## The surface

The nanobody we'll follow covers one continuous patch of its target, a glycosyltransferase from Bacillaceae, possibly just one domain of it. Enzymes of this family transfer sugars onto other molecules. A helix carries V86, H87, C89, H90, S93 and A94. Beside it runs a strand, Y100 to F102, with D99 just before it and L103 just after. Loops add L8, K76 and W82. So the patch is mostly greasy and aromatic, with a histidine in the middle and a few charges.

The structures here are computed, and every statement about binding is a prediction from a modelled interface, not a measurement.

Target: MPKIDEGLAQHDDLISILIPLRNEERNVPGLVQSLKELHDQNIEVLFLDDHSSDQTYNLLTELTKDRKNFHVRKGKPLPANWVGKVHACHQLSALAKGDYLFL

Starting nanobody: QVQLVESGGGLVQAGGSLRLSCAASGNIRSTDDVGWYRQTPGSQRELVATIGGDLDSGAGNTNYVDSVKGRFTISGDNAKNTVYLQMSSLKPEDTAVYYCNLLRKLGSSRIFRIYWGQGTQVTVSS

This is the structural model for those sequences.
């Protein structure tokens, strides 16, 4: 589980986990299983499929449909260096409902 | 805790102007980021514009989506802990509830605290 700095998040706070993916069909089953095993009880998971050409989107949809707190969306292409860009973080935050974002 | 209060919405004719304000209850830190978003019923919130928390640093810290470039200007007043959205040349498709948010980076690089305002309605009549 990620640590939230300085106790600003408590166990009851909603944490939004944002996971952009592209062409990861071989990794999706393990990833989804690991996220289902999280014991931190107040999470939502937002998978953002960045125009995958393989089975990534189909696998995400199939493997997450039993969890109401897991969501799969088709995303716009992310900017090439979005990891360090606040604008990309703002675009992703529009999808989250939690008080904390984990990217 | 930071509270954000939007104001300045209303009814305006197409081609008109409005200025929205987002007042923060505490200091906006230089490492924070503030964004304006809008939402119509049945749709997701969409980003409109962002400004870095160092409100004195000028236009280099601002970003806009293509649909509002040249018509909307985001700015801030550090002394008032307030961010503005000046909207000009308004079109009926700009009709939405406008929200501001503040992203506050926590400690390391991957966790953000997010604060949302409650929104202000903008209605542009044709």
């Amino acid at each position: 589980m990620p640590k939230i700095d300085e106790g600003l998040a408590q166990h009851d706070d909603l944490i939004s986990i944002l996971i952009p993916l592209r062409n990861e069909e071989r990794n999706v089953p393990g990833l989804v299983q690991s996220l289902k095993e999280l014991h931190d009880q107040n999470i939502e998971v937002l998978f953002l499929d960045d125009h995958s050409s393989d089975q990534t989107y189909n696998l995400l949809t199939e493997l997450t449909k039993d969890r109401k707190n897991f969501h799969v969306r088709k995303g716009k292409p992310l900017p090439a260096n979005w990891v360090g860009k606040v604008h990309a973080c703002h675009q992703l935050s529009a999808l989250a409902k939690g008080d904390y974002l984990f990217l | 805790q930071v509270q954000l209060v939007e104001s300045g919405g209303g009814l305006v004719q197409a081609g008109g102007s409005l200025r929205l304000s987002c007042a923060a209850s505490g200091n906006i830190r230089s490492t924070d980021d503030v964004g304006w978003y809008r939402q119509t019923p049945g749709s997701q919130r969409e980003l409109v514009a962002t400004i870095g928390g160092d409100l004195d640093s000028g236009a280099g810290n601002t970003n806009y989506v293509d649909s509002v470039k040249g018509r909307f200007t985001i700015s801030g007043d550090n002394a008032k802990n307030t961010v503005y959205l000046q909207m000009s040349s308004l079109k009926p498709e700009d009709t939405a509830v406008y929200y501001c948010n503040l992203l506050r980076k926590l400690g390391s690089s991957r966790i953000f605290r997010i604060y949302w305002g409650q929104g202000t309605q903008v209605t542009v009549s044709s």

Numbering simply runs along each chain as shown, not by an antibody scheme. In the starting model, D33 in CDR1 and T50 in CDR2 sat at target H90, while CDR3 ran along the strand. Each mutant was built on the running best.

## Mutant 1: positions 101, 111 and 114

The mutations were N to F at position 101, I to P at 111 and I to V at 114, all in CDR3. N101 had only grazed target H90 and S93, I111 lay against F102, and I114 shared a backbone hydrogen bond with D99 while touching D99 and L101. Binding-wise, the triple mutant was predicted to be impaired, so the starting design remained the running best. The model gave none of the new residues a reliable position. Proline's rigid backbone may have disturbed the loop, but the mutations can't be separated.

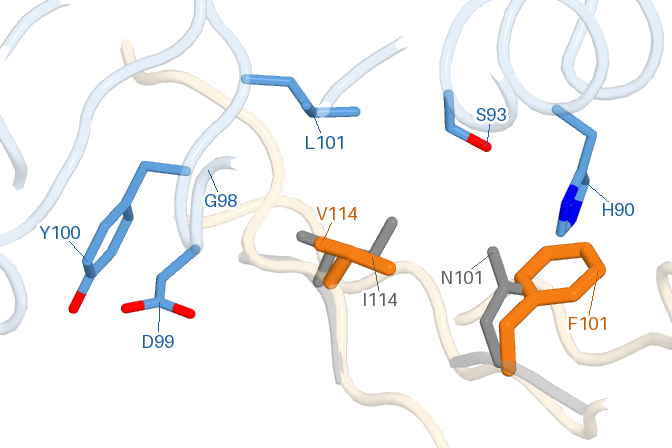
N101F and I114V laid onto the earlier pose, with old side chains gray, new ones orange and target residues, including H90, S93, D99 and L101, blue. Each close-up shows one of several predicted models, with close polar atoms joined by dashes; only those that persist from model to model count as bonds in the text.

## Mutant 2: position 111

This was I to M at position 111, where isoleucine touched target F102. The mutant's predicted binding outperformed the running best, and M111 was carried forward. The methionine now reached E6, Y100 and F102. Its side chain is longer and more flexible than isoleucine's and still greasy, which probably suits this stretch of strand.

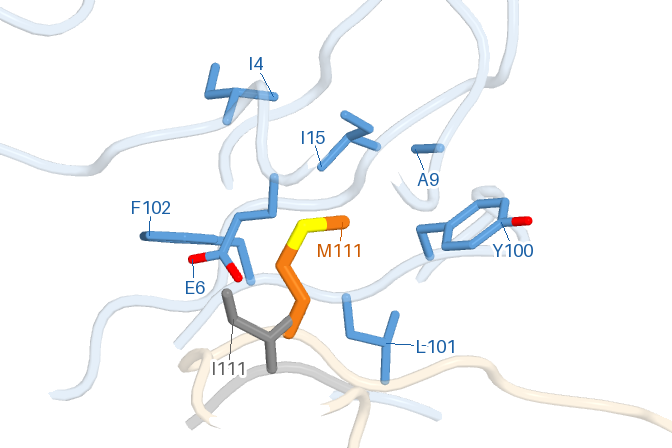
I111M beside target residues E6, Y100 and F102.

## Mutant 3: position 103

Next came L to I at position 103 in CDR3, where leucine sat on target H90. Scored against the target, the mutant showed no predicted change in affinity, and L103 stayed. Isoleucine kept H90 and added C89, while elsewhere the binder's N101 and R113 formed hydrogen bonds to S93 and Y100. The two side chains are alike in size and greasiness, which may be why so little changed.

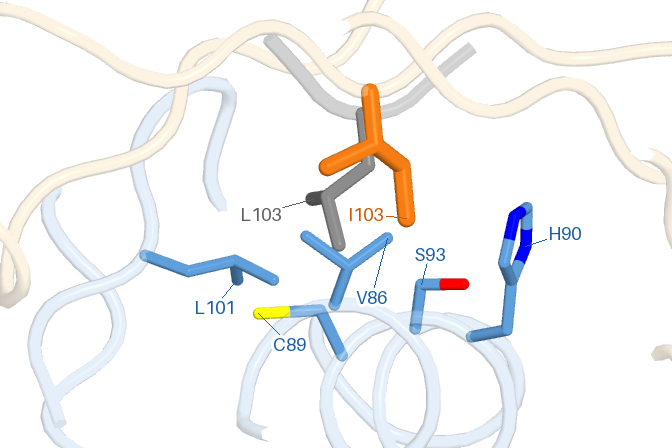
L103I near target residues C89, H90 and S93.

## Mutant 4: position 106

The mutation was L to S at position 106, also in CDR3, where leucine touched target L8 and Y100. The prediction: probably a neutral change. The running best kept its leucine. Serine still met Y100 but gave up L8, as a shorter side chain might. That greasy contact seems to have counted for little in this model.

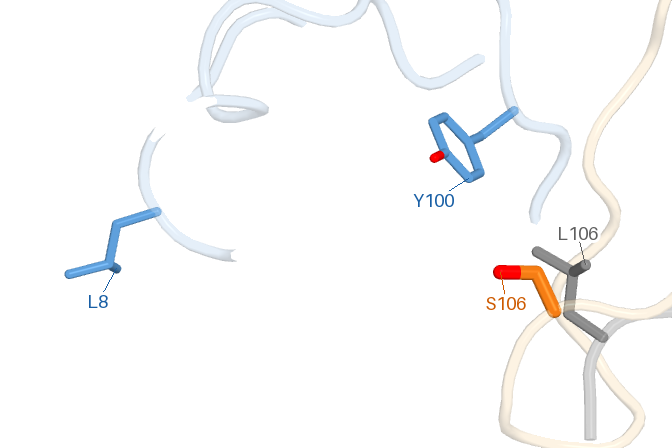
L106S with target residues L8 and Y100.

## Mutant 5: position 109

Here S became Y at position 109. The serine had contacted target E6 and hydrogen-bonded to it. One would expect this mutant to bind the target just as tightly as the running best, which was left as it was. Tyrosine held no steady contact with the target, though N101 gained a hydrogen bond to S93. Losing the E6 contact cost nothing noticeable in the prediction, so it was perhaps a minor one.

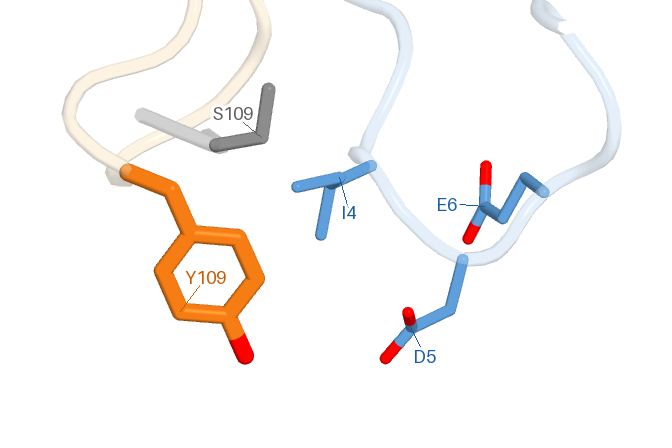
S109Y near target residues D5 and E6.

## Mutant 6: position 33

In CDR1, D became P at position 33, where the aspartate lay against target V86 and H90. With this mutation present, the binder's predicted hold on the target neither tightened nor loosened, and D33 stayed. Proline kept both neighbors, and its backbone hydrogen-bonded to H90. Elsewhere, contacts were traded: L47 met Q91, while F112 left C89. The aspartate's charge doesn't look essential here, at least when proline replaces it.

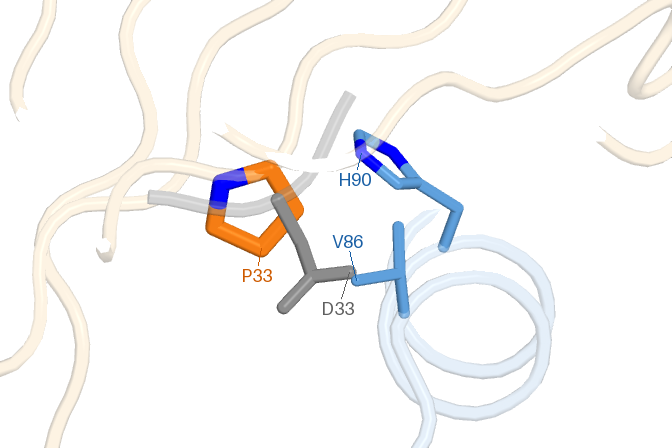
D33P against target residues V86 and H90.

## Mutant 7: positions 33 and 114

Two mutations came together: D to W at position 33, and I to S at position 114. D33 touched target V86 and H90; I114 touched D99 and L101 and shared a backbone hydrogen bond with D99. Binding-wise, the double mutant was predicted to be improved, and it became the running best. W33 stayed on H90. S114 kept the backbone bond and L101. The binder's E46 also formed a salt bridge with K76, a pairing of opposite charges that could help, although Y37 lost hydrogen bonds to H90 and S93. Neither mutation can claim the gain alone.

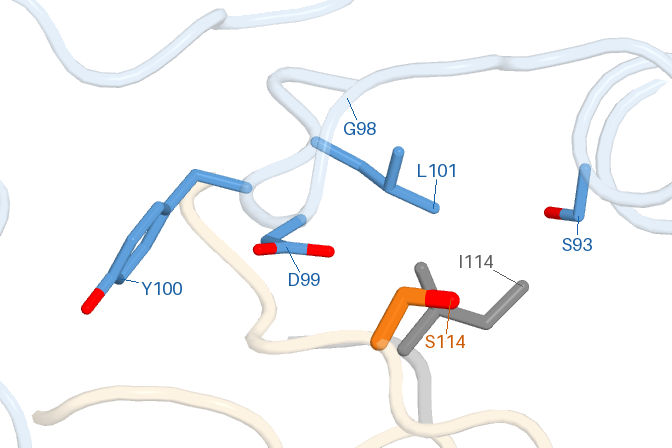
I114S beside target residues D99 and L101.

## Mutant 8: position 112

This was F to S at position 112 in CDR3. The phenylalanine lay against target L103, and its backbone was paired with L101. The mutant's predicted binding paralleled the running best, and F112 stayed for now. Serine dropped L103 but kept the backbone pairing, which doesn't depend on a large side chain. That may be why the loss was tolerated.

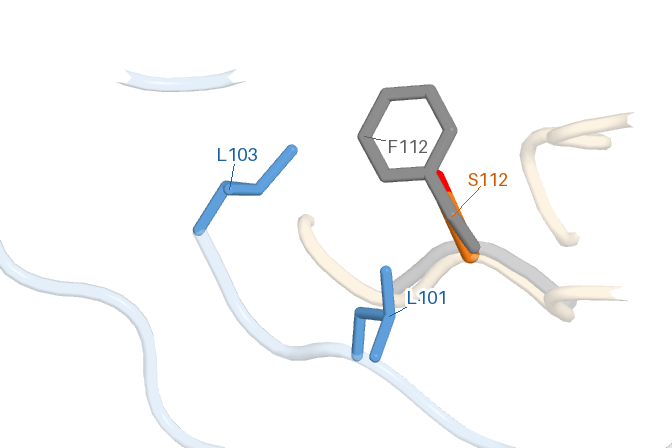
F112S with target residues L101 and L103.

## Mutant 9: position 114

Now S became N at position 114, where serine touched target L101 and kept the backbone bond to D99. Scored against the target, this mutant showed a predicted loss in affinity, and S114 stayed. Asparagine actually gained contacts: it lay against D99 and hydrogen-bonded to the backbone of G98. But R45 lost its hydrogen bond to the backbone of A94, and L47 left W82. The larger side chain may have unsettled its surroundings.

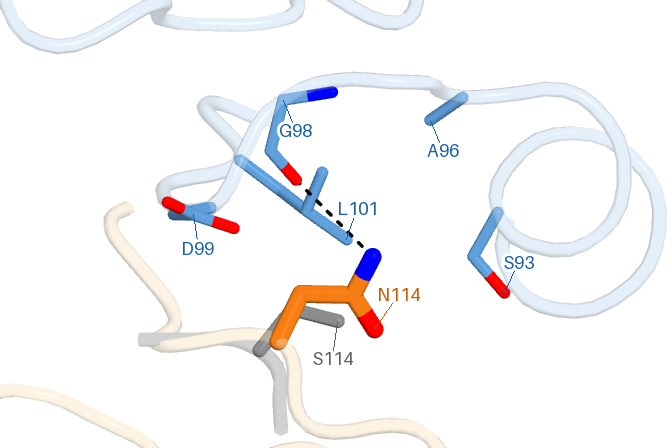
S114N near target residues G98, D99 and L101.

## Mutant 10: position 50

In CDR2, T became H at position 50. The threonine had rested on target W82 and H90. This one was annotated as probably a neutral change, and T50 stayed. Histidine kept H90 but lost W82, and neighboring L47 lost W82 too. The contacts alone don't explain why that cost nothing.

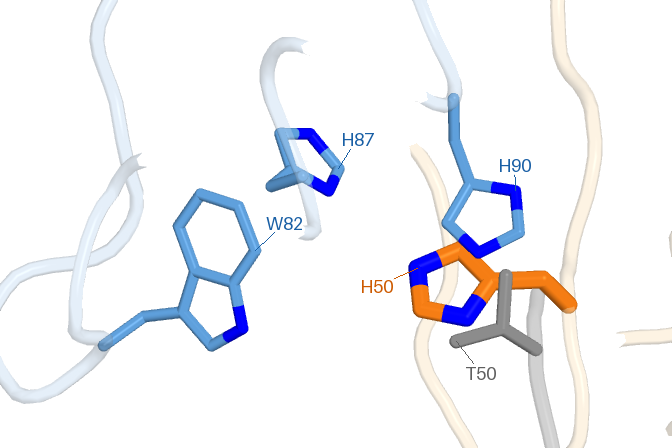
T50H against target residues W82 and H90.

## Mutant 11: positions 33, 50 and 112

Three mutations arrived together: W to D at position 33, T to I at 50 and F to S at 112. W33 touched target H90, T50 touched W82 and H90, and F112 touched L103 with its backbone paired to L101. One would expect this mutant to bind the target more tightly than the running best, whose place it took. D33 now hydrogen-bonded to H90, I50 kept both of its neighbors, and S112 kept only the backbone pairing. Isoleucine's greasier surface may suit W82, but the credit is shared.

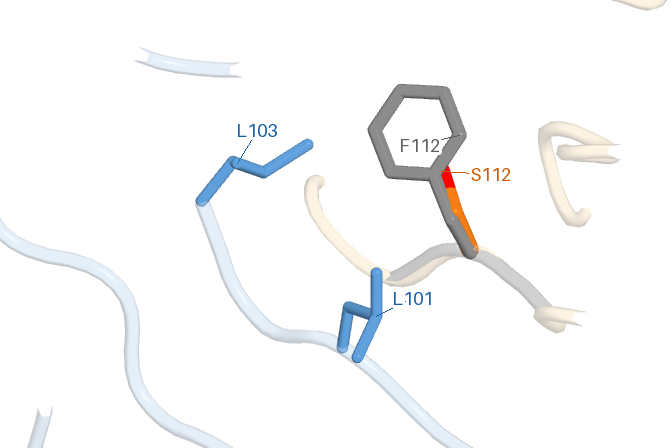
F112S, one of three mutations in this mutant, with target residues L101 and L103.

## Mutant 12: positions 106 and 114

The pair was L to V at position 106 and S to E at position 114. L106 touched target Y100; S114 touched L101 and held the backbone bond to D99. With both present, the binder's hold was predicted to loosen greatly, so neither was kept. V106 touched G7 and Y100, and E114 preserved the serine's contacts. A likely problem is glutamate's negative charge close to D99, which is also negative, though the pair was never split.

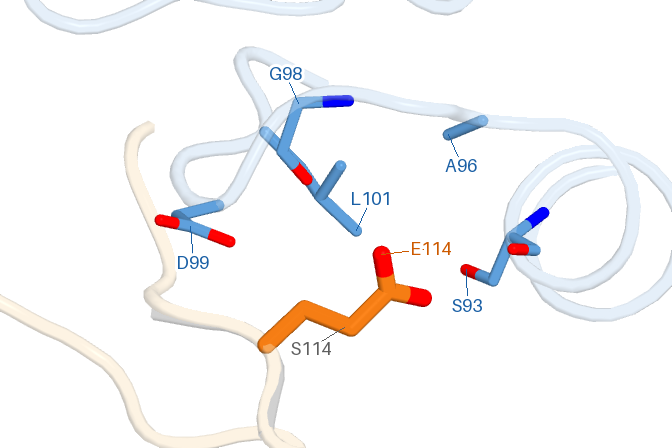
S114E near target residues D99 and L101.

## Mutant 13: positions 111 and 112

This mutant restored two earlier residues: M to I at position 111 and S to F at 112. M111 touched target I15, Y100 and F102, while S112 offered its backbone to L101. Binding-wise, it was predicted to be impaired, and the running best held. I111 reached only I4 and F102; F112 regained L103. The shorter isoleucine's loss of Y100 is a plausible cause, but the two mutations came together.

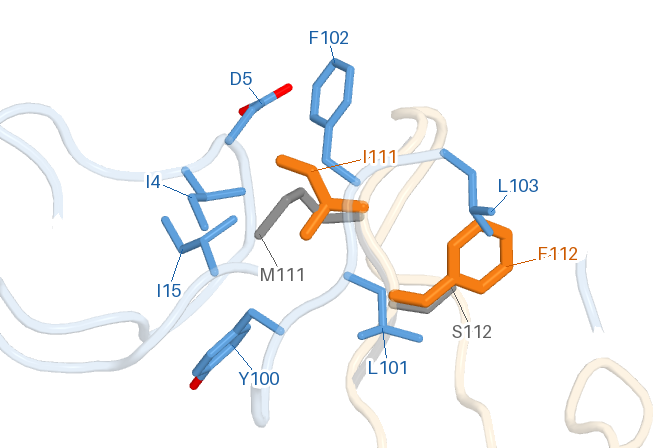
M111I and S112F with target residues I4, Y100, F102 and L103.

## Mutant 14: positions 34 and 103

Here V became I at position 34 in CDR1, and L became I at position 103. V34 had no steady contact with the target, and L103 touched L101. The mutant's predicted binding outperformed the running best, and both mutations were carried forward. Yet I34 still touched nothing steadily, I103 kept L101, and D33 even lost its hydrogen bond to H90. The contacts don't explain this gain.

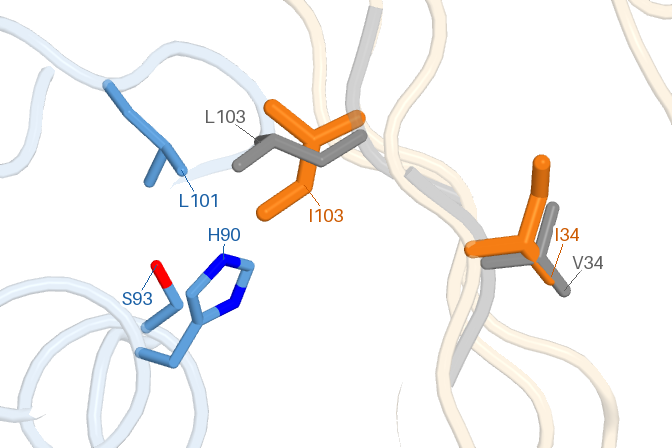
V34I and L103I near target residues H90 and L101.

## Mutant 15: position 114

S became F at position 114, replacing the serine that touched target L101 and bonded through its backbone to D99. Scored against the target, the mutant showed a large predicted loss in affinity, and S114 stayed. The model couldn't place the phenylalanine reliably. A bulky aromatic ring is probably too much for this spot.

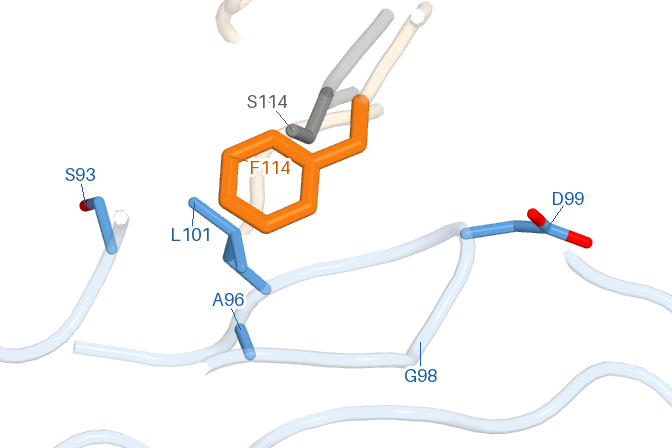
S114F beside target residues D99 and L101.

## Mutant 16: positions 50, 111 and 113

The mutations were I to T at position 50, M to N at 111 and R to Y at 113. I50 lay on target W82 and H90, M111 on I15, Y100 and F102, and R113 on D99 and Y100. The annotation: probably a much worse binder. None was kept, and none of the new residues had a dependable position. Two greasy side chains became polar and a positive charge near D99 vanished; any of these could have hurt.

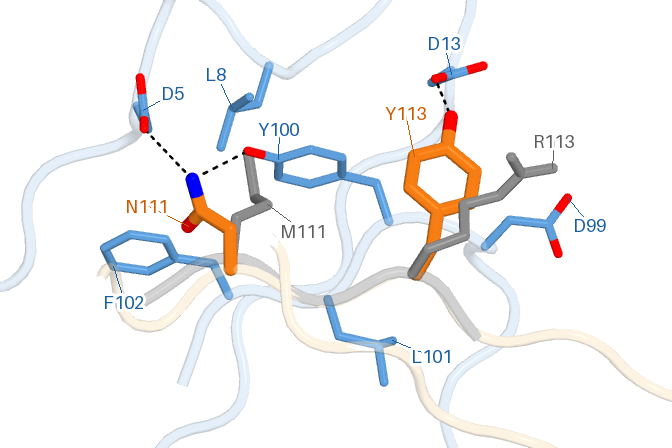
M111N and R113Y near target residues D99, Y100 and F102.

## Mutant 17: positions 33 and 112

D became V at position 33, and S became T at position 112. D33 touched target H90; S112 paired its backbone with L101. One would expect this mutant to bind the target far more weakly than the running best, which stayed unchanged. Neither new residue was placed reliably. Valine removes a charge beside H90, a possible factor, but the contacts don't settle the cause.

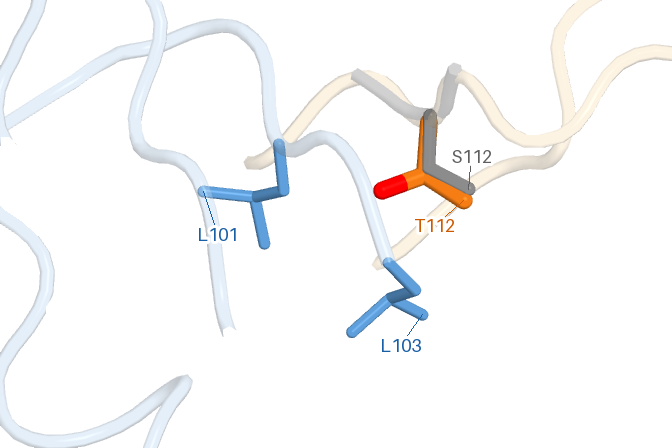
S112T with target residues L101 and L103.

## Mutant 18: positions 50 and 103

I became Y at position 50, and I became S at position 103. I50 touched target W82 and H90; I103 touched L101. With both present, the binder's hold was predicted to loosen, and both isoleucines stayed. Y50 added V86 to its neighbors, but S103 only brushed L101, and D33 lost H90. Small, polar serine is a poor match for a leucine, which may be part of the answer.

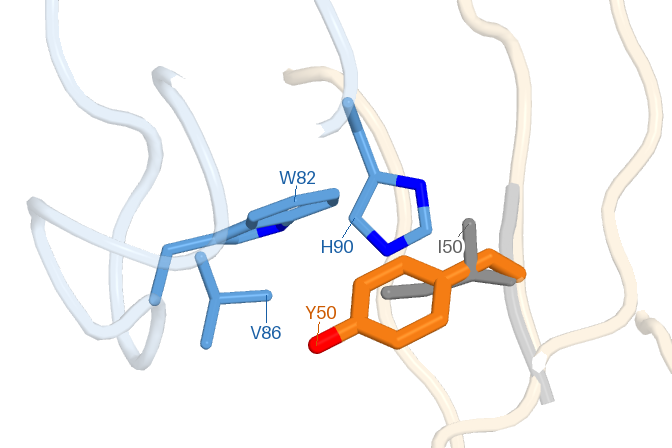
I50Y against target residues W82, V86 and H90.

## Mutant 19: position 112

Finally, S became R at position 112, where the serine's backbone paired with target L101. Binding-wise, the mutant was predicted to be improved, and it became the running best. R112 kept that pairing and lay against L103, which L55 and R110 now touched too. Q44 gained a hydrogen bond to R73. Touching L103 can't be the whole reason, since F112 did so without an advantage over serine.

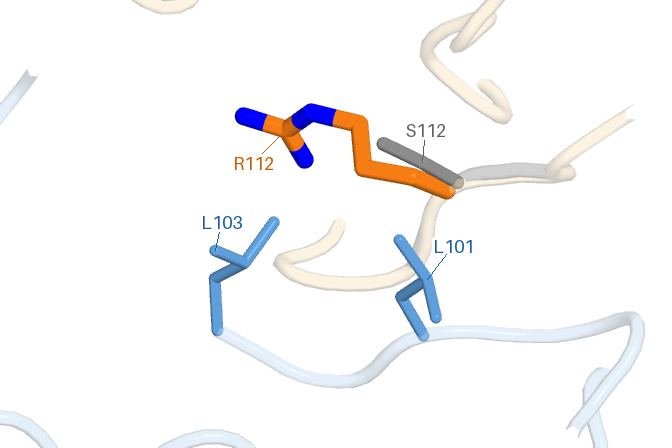
S112R with target residues L101 and L103.

## The final design

That last mutant is the overall best, with a large predicted gain over the start. It carries I34, I50, I103, M111, R112 and S114.

Final nanobody: QVQLVESGGGLVQAGGSLRLSCAASGNIRSTDDIGWYRQTPGSQRELVAIIGGDLDSGAGNTNYVDSVKGRFTISGDNAKNTVYLQMSSLKPEDTAVYYCNLIRKLGSSRMRRSYWGQGTQVTVSS

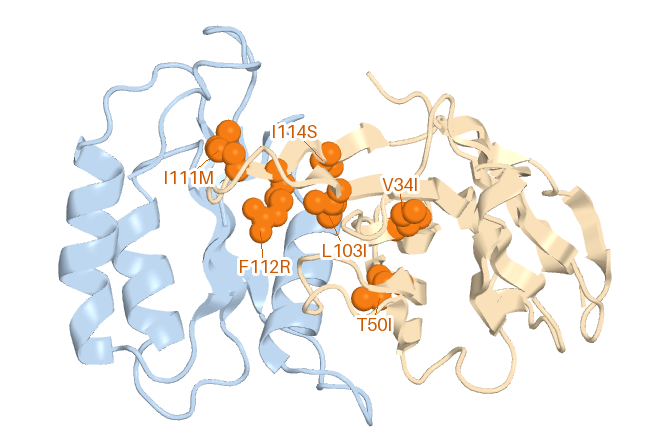
The whole final complex, with the target pale blue, the binder pale orange and the changed side chains as orange spheres.

## What this target wants

The predictions favor a CDR3 that follows the strand from D99 to L103. Position 111 wants a long, greasy side chain: methionine beat isoleucine on its own. Position 114 wants something small: asparagine and phenylalanine each hurt alone, and glutamate failed in company. Position 112 tolerated serine or phenylalanine, but arginine did better.

At the helix, greasy isoleucine at position 50 is favored beside W82 and H90, though its evidence comes from combined mutations. Position 33 is less clear: aspartate, proline and tryptophan all served, while valine appeared only in a failed pair. Position 103 accepts leucine or isoleucine; serine there is suspect. Positions 106 and 109 looked forgiving when changed to serine and tyrosine, respectively.

In the framework, R45 reaches the backbone of A94 and E46 pairs with K76. Neither was mutated, so their worth is inferred from the model. Avoid bulk or negative charge near D99, and be wary of polar residues facing the greasy strand.